# Minibinder substitutions against a bacterial cyclic nucleotide-binding domain

The binder covers a surface of mixed helix and strand on a bacterial cyclic nucleotide-binding domain-containing protein. Helix 1 of the 65-residue binder lies along the target's strands, while helix 3 reaches across to helices near the target's N-terminus. All structures are computer models, and the effects on binding are predicted from them rather than measured.

Target sequence: MEQDQKQAVIQKIQELRGLRIFSVLTDRDIFEVMKRSDIISVPEGSTVFTEGDEDQALYVIIKGEFEVTARSPVSGELIRFSCAGQGLVFGEMAFLDRQPRSATITATEDSEVFGFTREDYEDLLAASPATAARFMMGVAEILSRRLRGVDQRIKHST

Starting binder sequence: MELTPVEKAREYSREARELIREQGPEAIPELKRMIQEAREEDEDGRGVLAKPVEYLLAIVEAEAQ

The two are predicted to dock like this:
């Protein structure tokens, strides 16, 4: 029913507001971003994107679990790891640097993602520069945290 | 090369967003037609193709209040 769908949207907005990438956004900012984004169900076994693809969307996990696979440039072996947890981000590298996808992402259970393309960002930037700036700060904070994790791994492996 | 269900869902979403950008609330009737079309194309009954348009329709309706 119409009212039930409206309440579900309001609850989804509140759910997104709880994610770290959106933590610096106002209520109005979130609404503007959502109007320019994808909310997509990804059934178990479905692929979001494949290594080598040239699409430029970033994705935020709303719920579920994914497997990340990539081919090692050194050994040629397939590297696998999981990406699970609400609020985790994937696909951001191609979104930021416009290079082909570096890995394949496949859902390992019924999942849901927020998707935002580079073109969506450019539209947002034109319509609301302040919103776009805050969104990019959220992306930058996620990357900064990820880089700190890599630094810790390097320190422990040497 | 045939689109995957996720790629089809994204294409429906892109088309819906274009309509909303151009027409605002006046897009609502066409968004409803797109939802019906997407449901018919989704042969496994999971609603994957229609979901992004259903979501955008609800956003447009909420904004119009």
């Amino acid at each position: 029913m119409e009212q039930d769908q409206k309440q579900a949207v309001i609850q989804k907005i509140q759910e997104l507001r709880g994610l770290r990438i959106f933590s610096v956004l106002t209520d109005r900012d979130i609404f503007e971003v959502m109007k320019r984004s994808d909310i997509i169900s990804v059934p178990e076994g479905s692929t979001v994107f494949t290594e080598g693809d040239e699409d430029q969307a970033l994705y935020v996990i709303i719920k579920g679990e994914f497997e990340v696979t990539a081919r090692s440039p050194v050994s040629g072996e397939l590297i696998r790891f999981s990406c699970a947890g609400q609020g985790l981000v994937f696909g951001e590298m191609a979104f930021l640097d416009r290079q082909p996808r570096s890995a394949t992402i496949t859902a390992t259970e019924d999942s849901e993602v927020f998707g935002f393309t580079r073109e969506d960002y450019e539209d947002l930037l034109a319509a609301s520069p302040a919103t776009a700036a805050r969104f990019m700060m959220g992306v930058a904070e996620i990357l900064s945290r990820r880089l700190r994790g890599v630094d810790q791994r390097i320190k422990h492996s040497t | 090369m045939e689109l995957t269900p996720v790629e089809k869902a994204r294409e429906y979403s892109r088309e819906a967003r274009e309509l909303i950008r151009e027409q605002g609330p006046e897009a609502i009737p066409e968004l409803k037609r797109m939802i019906q079309e997407a449901r018919e194309e989704d042969e496994d009954g999971r609603g994957v193709l229609a979901k992004p348009v259903e979501y955008l329709l609800a956003i447009v309706e909420a904004e119009a209040q």

Each variant carries one substitution in the binder and is compared with the reference, the best design up to that point.

## Helices 2 and 1

K32V replaces a helix 2 lysine that only grazes target Glu2. Predicted binding is essentially unchanged, and the reference stays. The valine makes no lasting contact with the target, which suggests that this position contributes little to the interface.

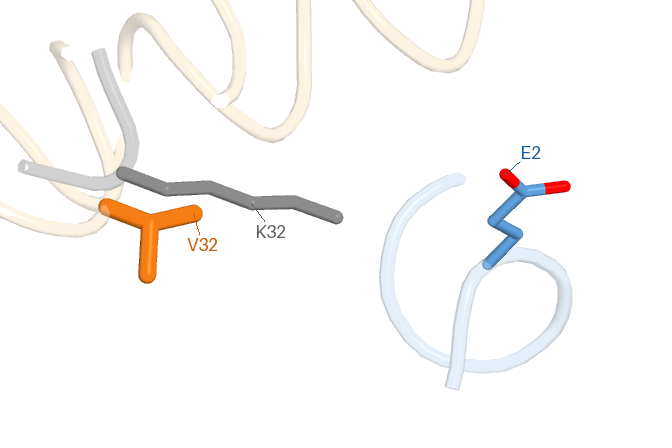
K32V is shown near target Glu2, with the old side chain in gray, the new one in orange and target residues in blue. Throughout, dashed lines are the polar contacts of just the one model drawn; the text follows the consensus of the predictions, so the two can differ.

S13Q lengthens a helix 1 serine that hydrogen-bonds to target Asp38. The result is a large predicted loss, and the variant is dropped. No reliable bound arrangement emerges. Glutamine can also form hydrogen bonds, so the likely difficulty is fitting its longer side chain against the strand.

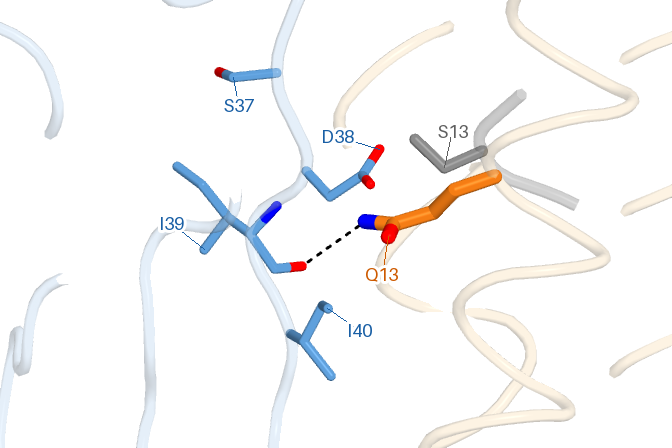
S13Q is shown with target Ser37, Asp38, Ile39 and Ile40.

## The end of helix 3

Binder Ala62, in marginal contact with target Lys6, becomes phenylalanine in A62F. This brings a predicted gain, and the variant becomes the reference. The ring packs against target Lys6, Val9, Ile10 and Phe31, probably burying a largely nonpolar patch that alanine is too short to cover.

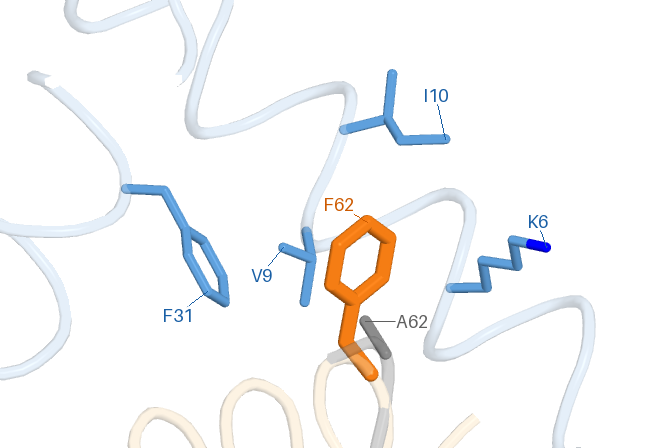
A62F is shown with target Lys6, Val9, Ile10 and Phe31.

E61D shortens the neighboring glutamate, which hydrogen-bonds to target Gln5. The prediction hardly moves, and the reference is retained. The aspartate rests against target Met1 instead, and binder Gln65 gains packing on target Lys6. Either the hydrogen bond is worth little or the new contacts offset it.

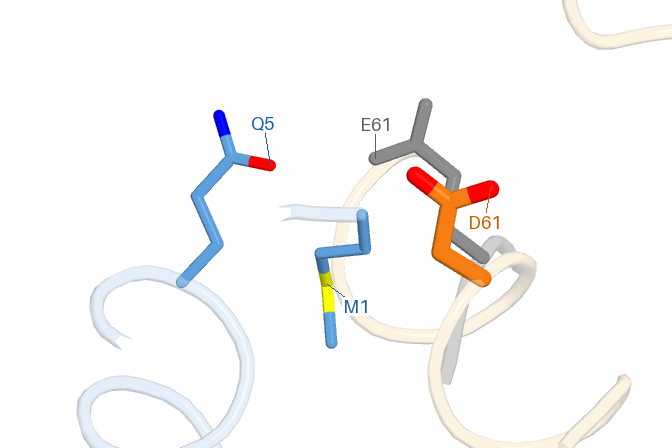
E61D is shown with target Met1 and Gln5.

## Helix 1 along the strands

In the reference, binder Arg10 hydrogen-bonds to the backbone of target Val48 and both hydrogen-bonds to and packs against target Tyr59. R10I trades it for a branched hydrocarbon side chain. A predicted gain follows, and R10I is carried forward alongside A62F.

The isoleucine packs on target Ile40. Nearby, binder Ser13 now packs against target Asp38 and binder Arg14 forms a salt bridge with it, although binder Glu63 comes close to the like-charged target Glu32. A nonpolar partner plausibly suits Ile40 and avoids the cost of stripping water from arginine, but the new contacts around Asp38 may share the credit.

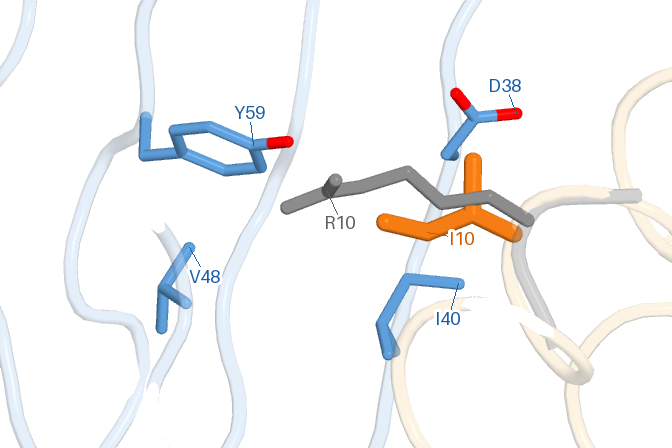
R10I is shown with target Asp38, Ile40, Val48 and Tyr59.

R14F puts an aromatic ring in place of the arginine paired with target Asp38. The model returns a predicted loss, so the substitution is not kept. Phenylalanine packs on target Asp38 and Thr117, and binder Arg46 gains contact with target Pro43. This extra packing apparently cannot replace a positive charge beside the carboxylate.

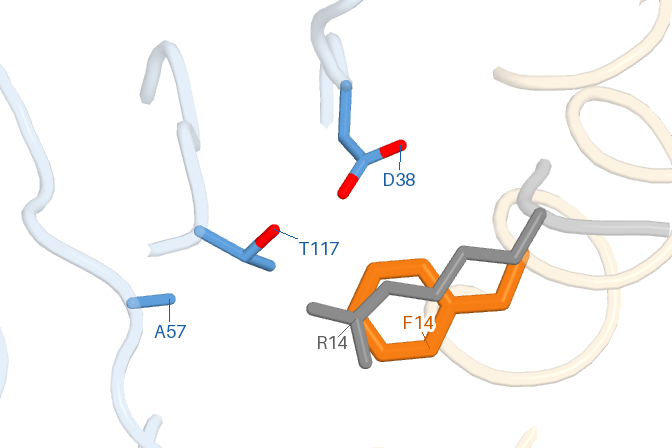
R14F is shown with target Asp38, Ala57 and Thr117.

S13N introduces a short amide where serine both hydrogen-bonds to and packs against target Asp38. The predicted loss is large, and serine stays. Asparagine keeps the hydrogen bond, but binder Ala9 loses contact with target Ile40, and binder Arg17 loses its bond to the backbone of target Ser37. Binder Glu7 also approaches the like-charged target Asp53, while binder Ile59 gains packing on target Lys35. As with glutamine, added bulk seems to be the problem, here disturbing contacts on both sides along the helix.

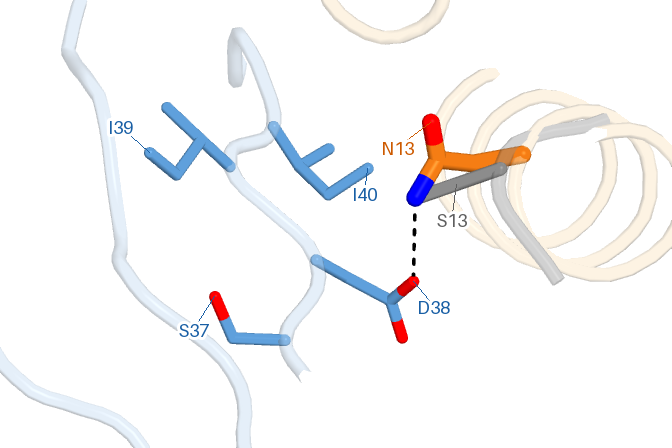
S13N is shown with target Ser37, Asp38, Ile39 and Ile40.

Near the start of helix 1, V6Y enlarges a valine that packs on target Val42. It gives a predicted loss and is set aside. Tyrosine touches more of the target, reaching Ile40 and Val48 as well as Val42, so the contacts alone do not explain the outcome.

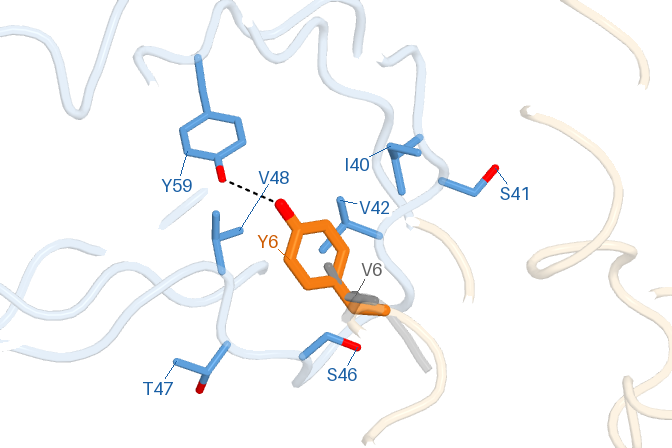
V6Y is shown among target residues including Ile40, Val42, Val48 and Tyr59.

## The contact face of helix 3

Binder Tyr55 packs against target Lys12, Met34 and Ile39, and Y55I makes it smaller and wholly nonpolar. The outcome is a predicted gain, so Y55I joins A62F and R10I in the reference. Isoleucine retains only the contact with target Ile39. Binder Ile59 gains packing on target Lys35, while binder Glu61 loses its bond to target Gln5. Shedding a poorly accommodated hydroxyl may help, although the contacts do not establish this.

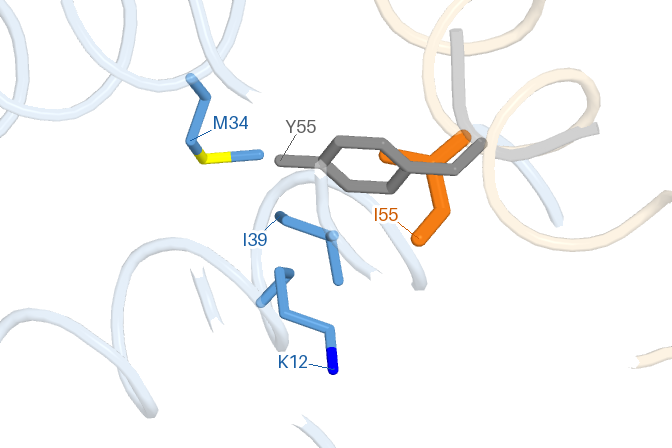
Y55I is shown with target Lys12, Met34 and Ile39.

F62G removes the side chain that covers target Lys6, Val9, Ile10 and Phe31. A predicted loss results, and phenylalanine is retained. Glycine holds no steady contact, and new packing of binder Ile59 on target Val9 does not compensate. Together with A62F, this points to the value of filling the patch, though glycine may also destabilize the helix.

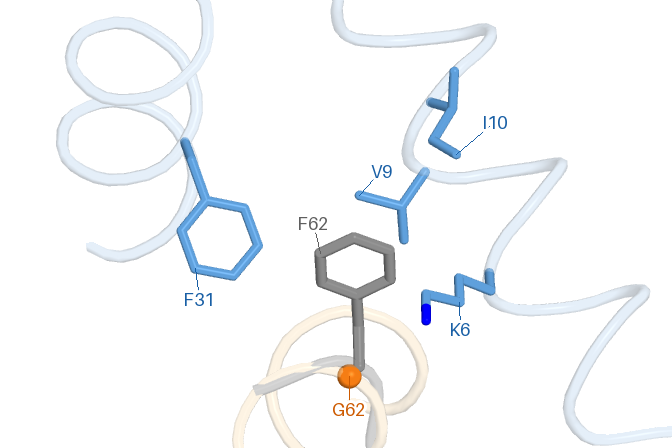
F62G is shown with target Lys6, Val9, Ile10 and Phe31.

Binder Pro52, early in helix 3, rests on target Ile40. Changing it to isoleucine in P52I produces a large predicted loss, and the reference stands. The variant cannot be placed on the target with confidence. Proline's compact ring may fit a tight space, or its rigid backbone may set the start of the helix.

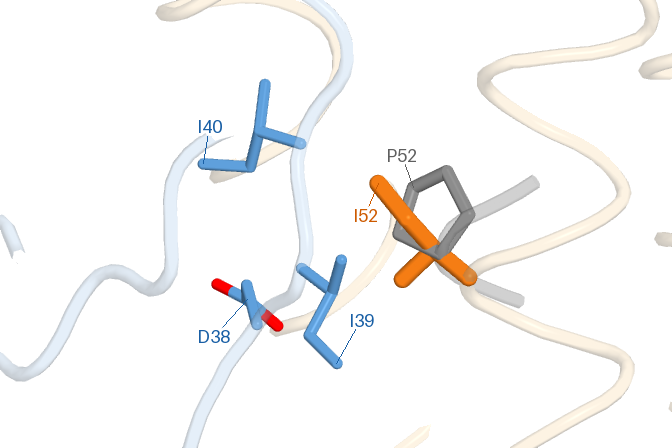
P52I is shown with target Asp38, Ile39 and Ile40.

## The middle of helix 1

A9V adds two methyl groups to an alanine that packs on target Ile40. This variant shows a predicted loss and is not adopted. Valine still touches Ile40, but binder Val6 loses contact with target Val42, and binder Gln65 no longer packs on target Lys6. The branched side chain may wedge the binder away from the surface.

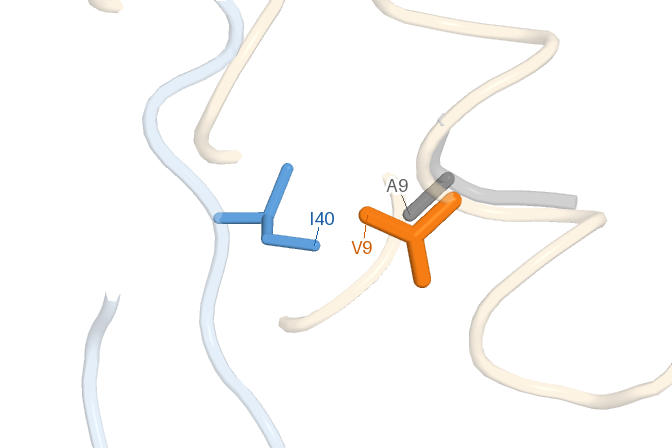
A9V is shown with target Ile40.

R14S exchanges the arginine bridging to target Asp38 for a small, neutral polar residue. The effect is a predicted loss, and arginine remains. Serine scarcely reaches Asp38, and binder Val48 loses its packing on target Ser41. Since both a large and a small neutral residue fall short, the missing salt bridge is the likely common cause.

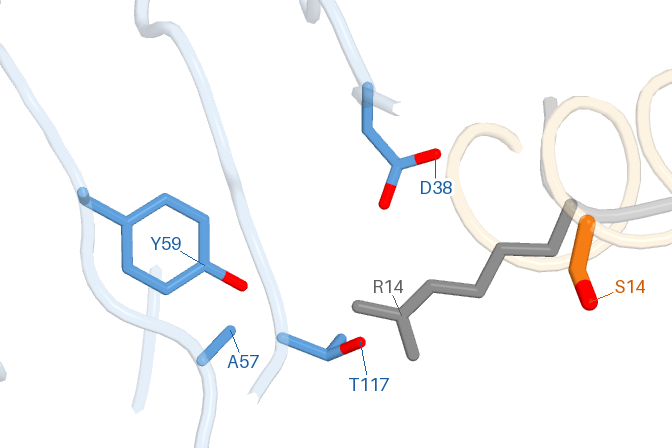
R14S is shown with target Asp38, Ala57, Tyr59 and Thr117.

With S13Y, a phenol ring replaces the serine that sits against target Asp38 and hydrogen-bonds to it. A large predicted loss leaves the reference in place. The modelled complex is too uncertain to yield contacts. Tyrosine has a hydroxyl, as serine does, but like both amides it probably needs more room than the site offers.

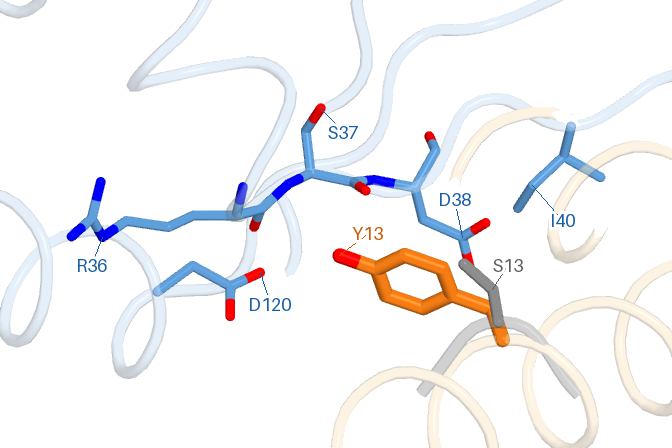
S13Y is shown with target Arg36, Ser37, Asp38, Ile40 and Asp120.

A9F places a phenyl ring at the alanine that contacts target Ile40. The variant is discarded after a large predicted loss. It finds no dependable binding position. The progression from alanine through valine to phenylalanine suggests that crowding grows with size, even when the side chain is nonpolar.

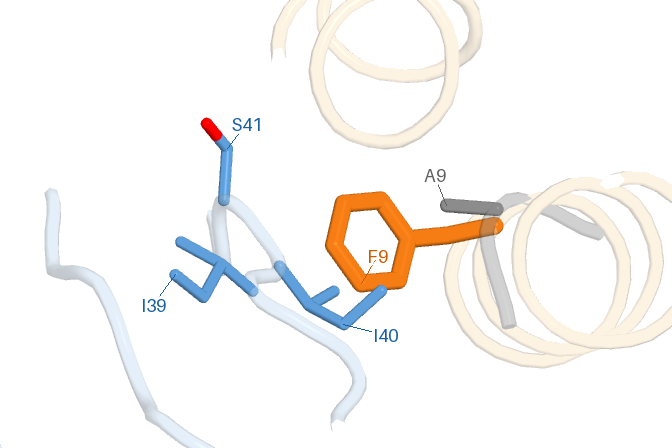
A9F, laid onto the pose of the earlier design, is shown with target Ile39, Ile40 and Ser41.

## Helices 3 and 1 beside target Ile39 and Asp38

I55F substitutes an aromatic ring for the isoleucine that packs on target Ile39. There is no clear predicted gain or loss, and isoleucine is kept. Phenylalanine contacts target Val9, Lys12, Met34 and Ile39, while binder Val48 loses contact with target Ser41. The site evidently has room for a ring, which suggests that tyrosine's drawback is its hydroxyl rather than its size.

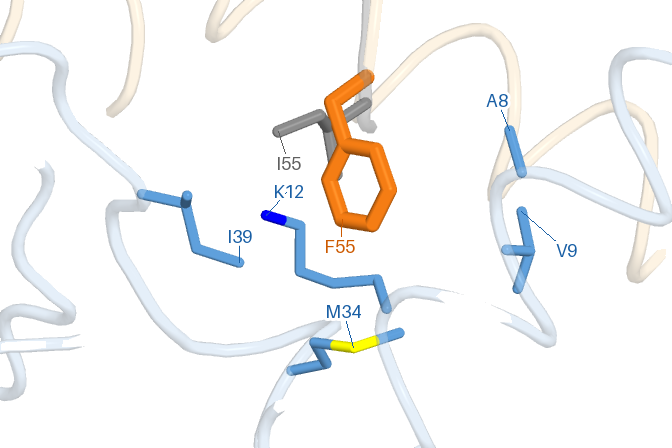
I55F is shown with target Ala8, Val9, Lys12, Met34 and Ile39.

R14E reverses the charge of the residue that forms a salt bridge with target Asp38. It registers a predicted loss and is not carried forward. The glutamate places one negative charge near another. Repulsion may contribute, but the lost salt bridge is what all three replacements at this position share.

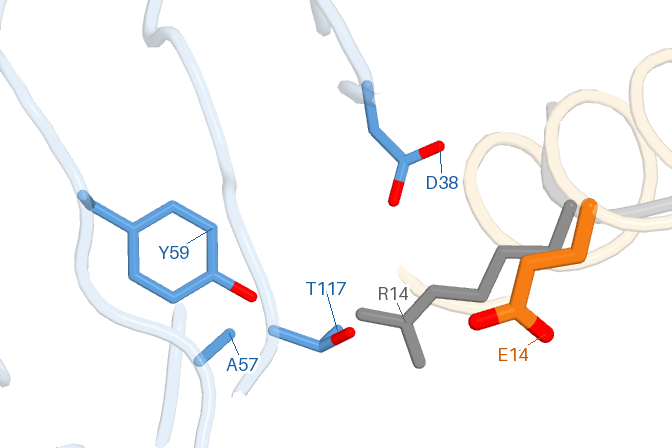
R14E is shown with target Asp38, Ala57, Tyr59 and Thr117.

## The complete interface

The best design combines R10I, Y55I and A62F. It shows a large predicted gain over the starting binder, and its interface is modelled with confidence.

Final binder sequence: MELTPVEKAIEYSREARELIREQGPEAIPELKRMIQEAREEDEDGRGVLAKPVEILLAIVEFEAQ

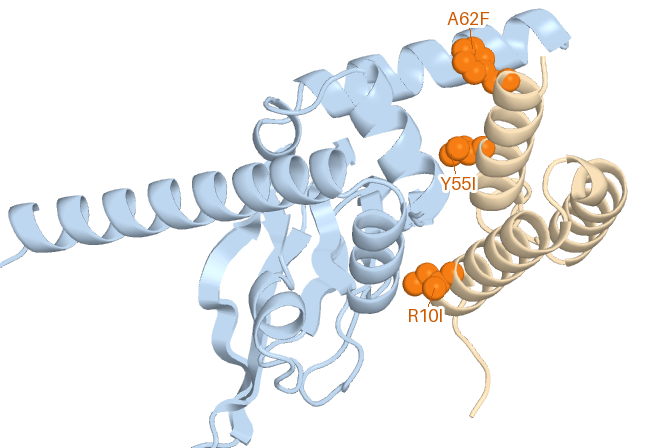
The whole final complex is shown with the target in pale blue, the binder in pale orange and the side chains that differ from the start as orange spheres.

The predictions favor nonpolar side chains sized to each site. A large ring at binder position 62 covers target Lys6, Val9, Ile10 and Phe31. Isoleucine at binder position 10 suits target Ile40, and isoleucine or phenylalanine at position 55 suits target Ile39.

Along the strand from target Asp38 to Val42, they favor a close fit through the compact binder residues Val6, Ala9, Ser13 and Pro52. Target Asp38 is best served by a hydrogen bond from binder Ser13 and a positive charge from binder Arg14. Binder Arg17 also pairs with target Asp38 and Asp120, although its contribution is untested. Binder positions 32 and 61 tolerate the substitutions tried.

The predictions argue against enlarging binder positions 9 and 13, replacing Pro52, placing tyrosine at 6 or 55, removing the positive charge at 14, or leaving position 62 small. On this surface, a side chain that touches more target residues does not necessarily improve predicted binding.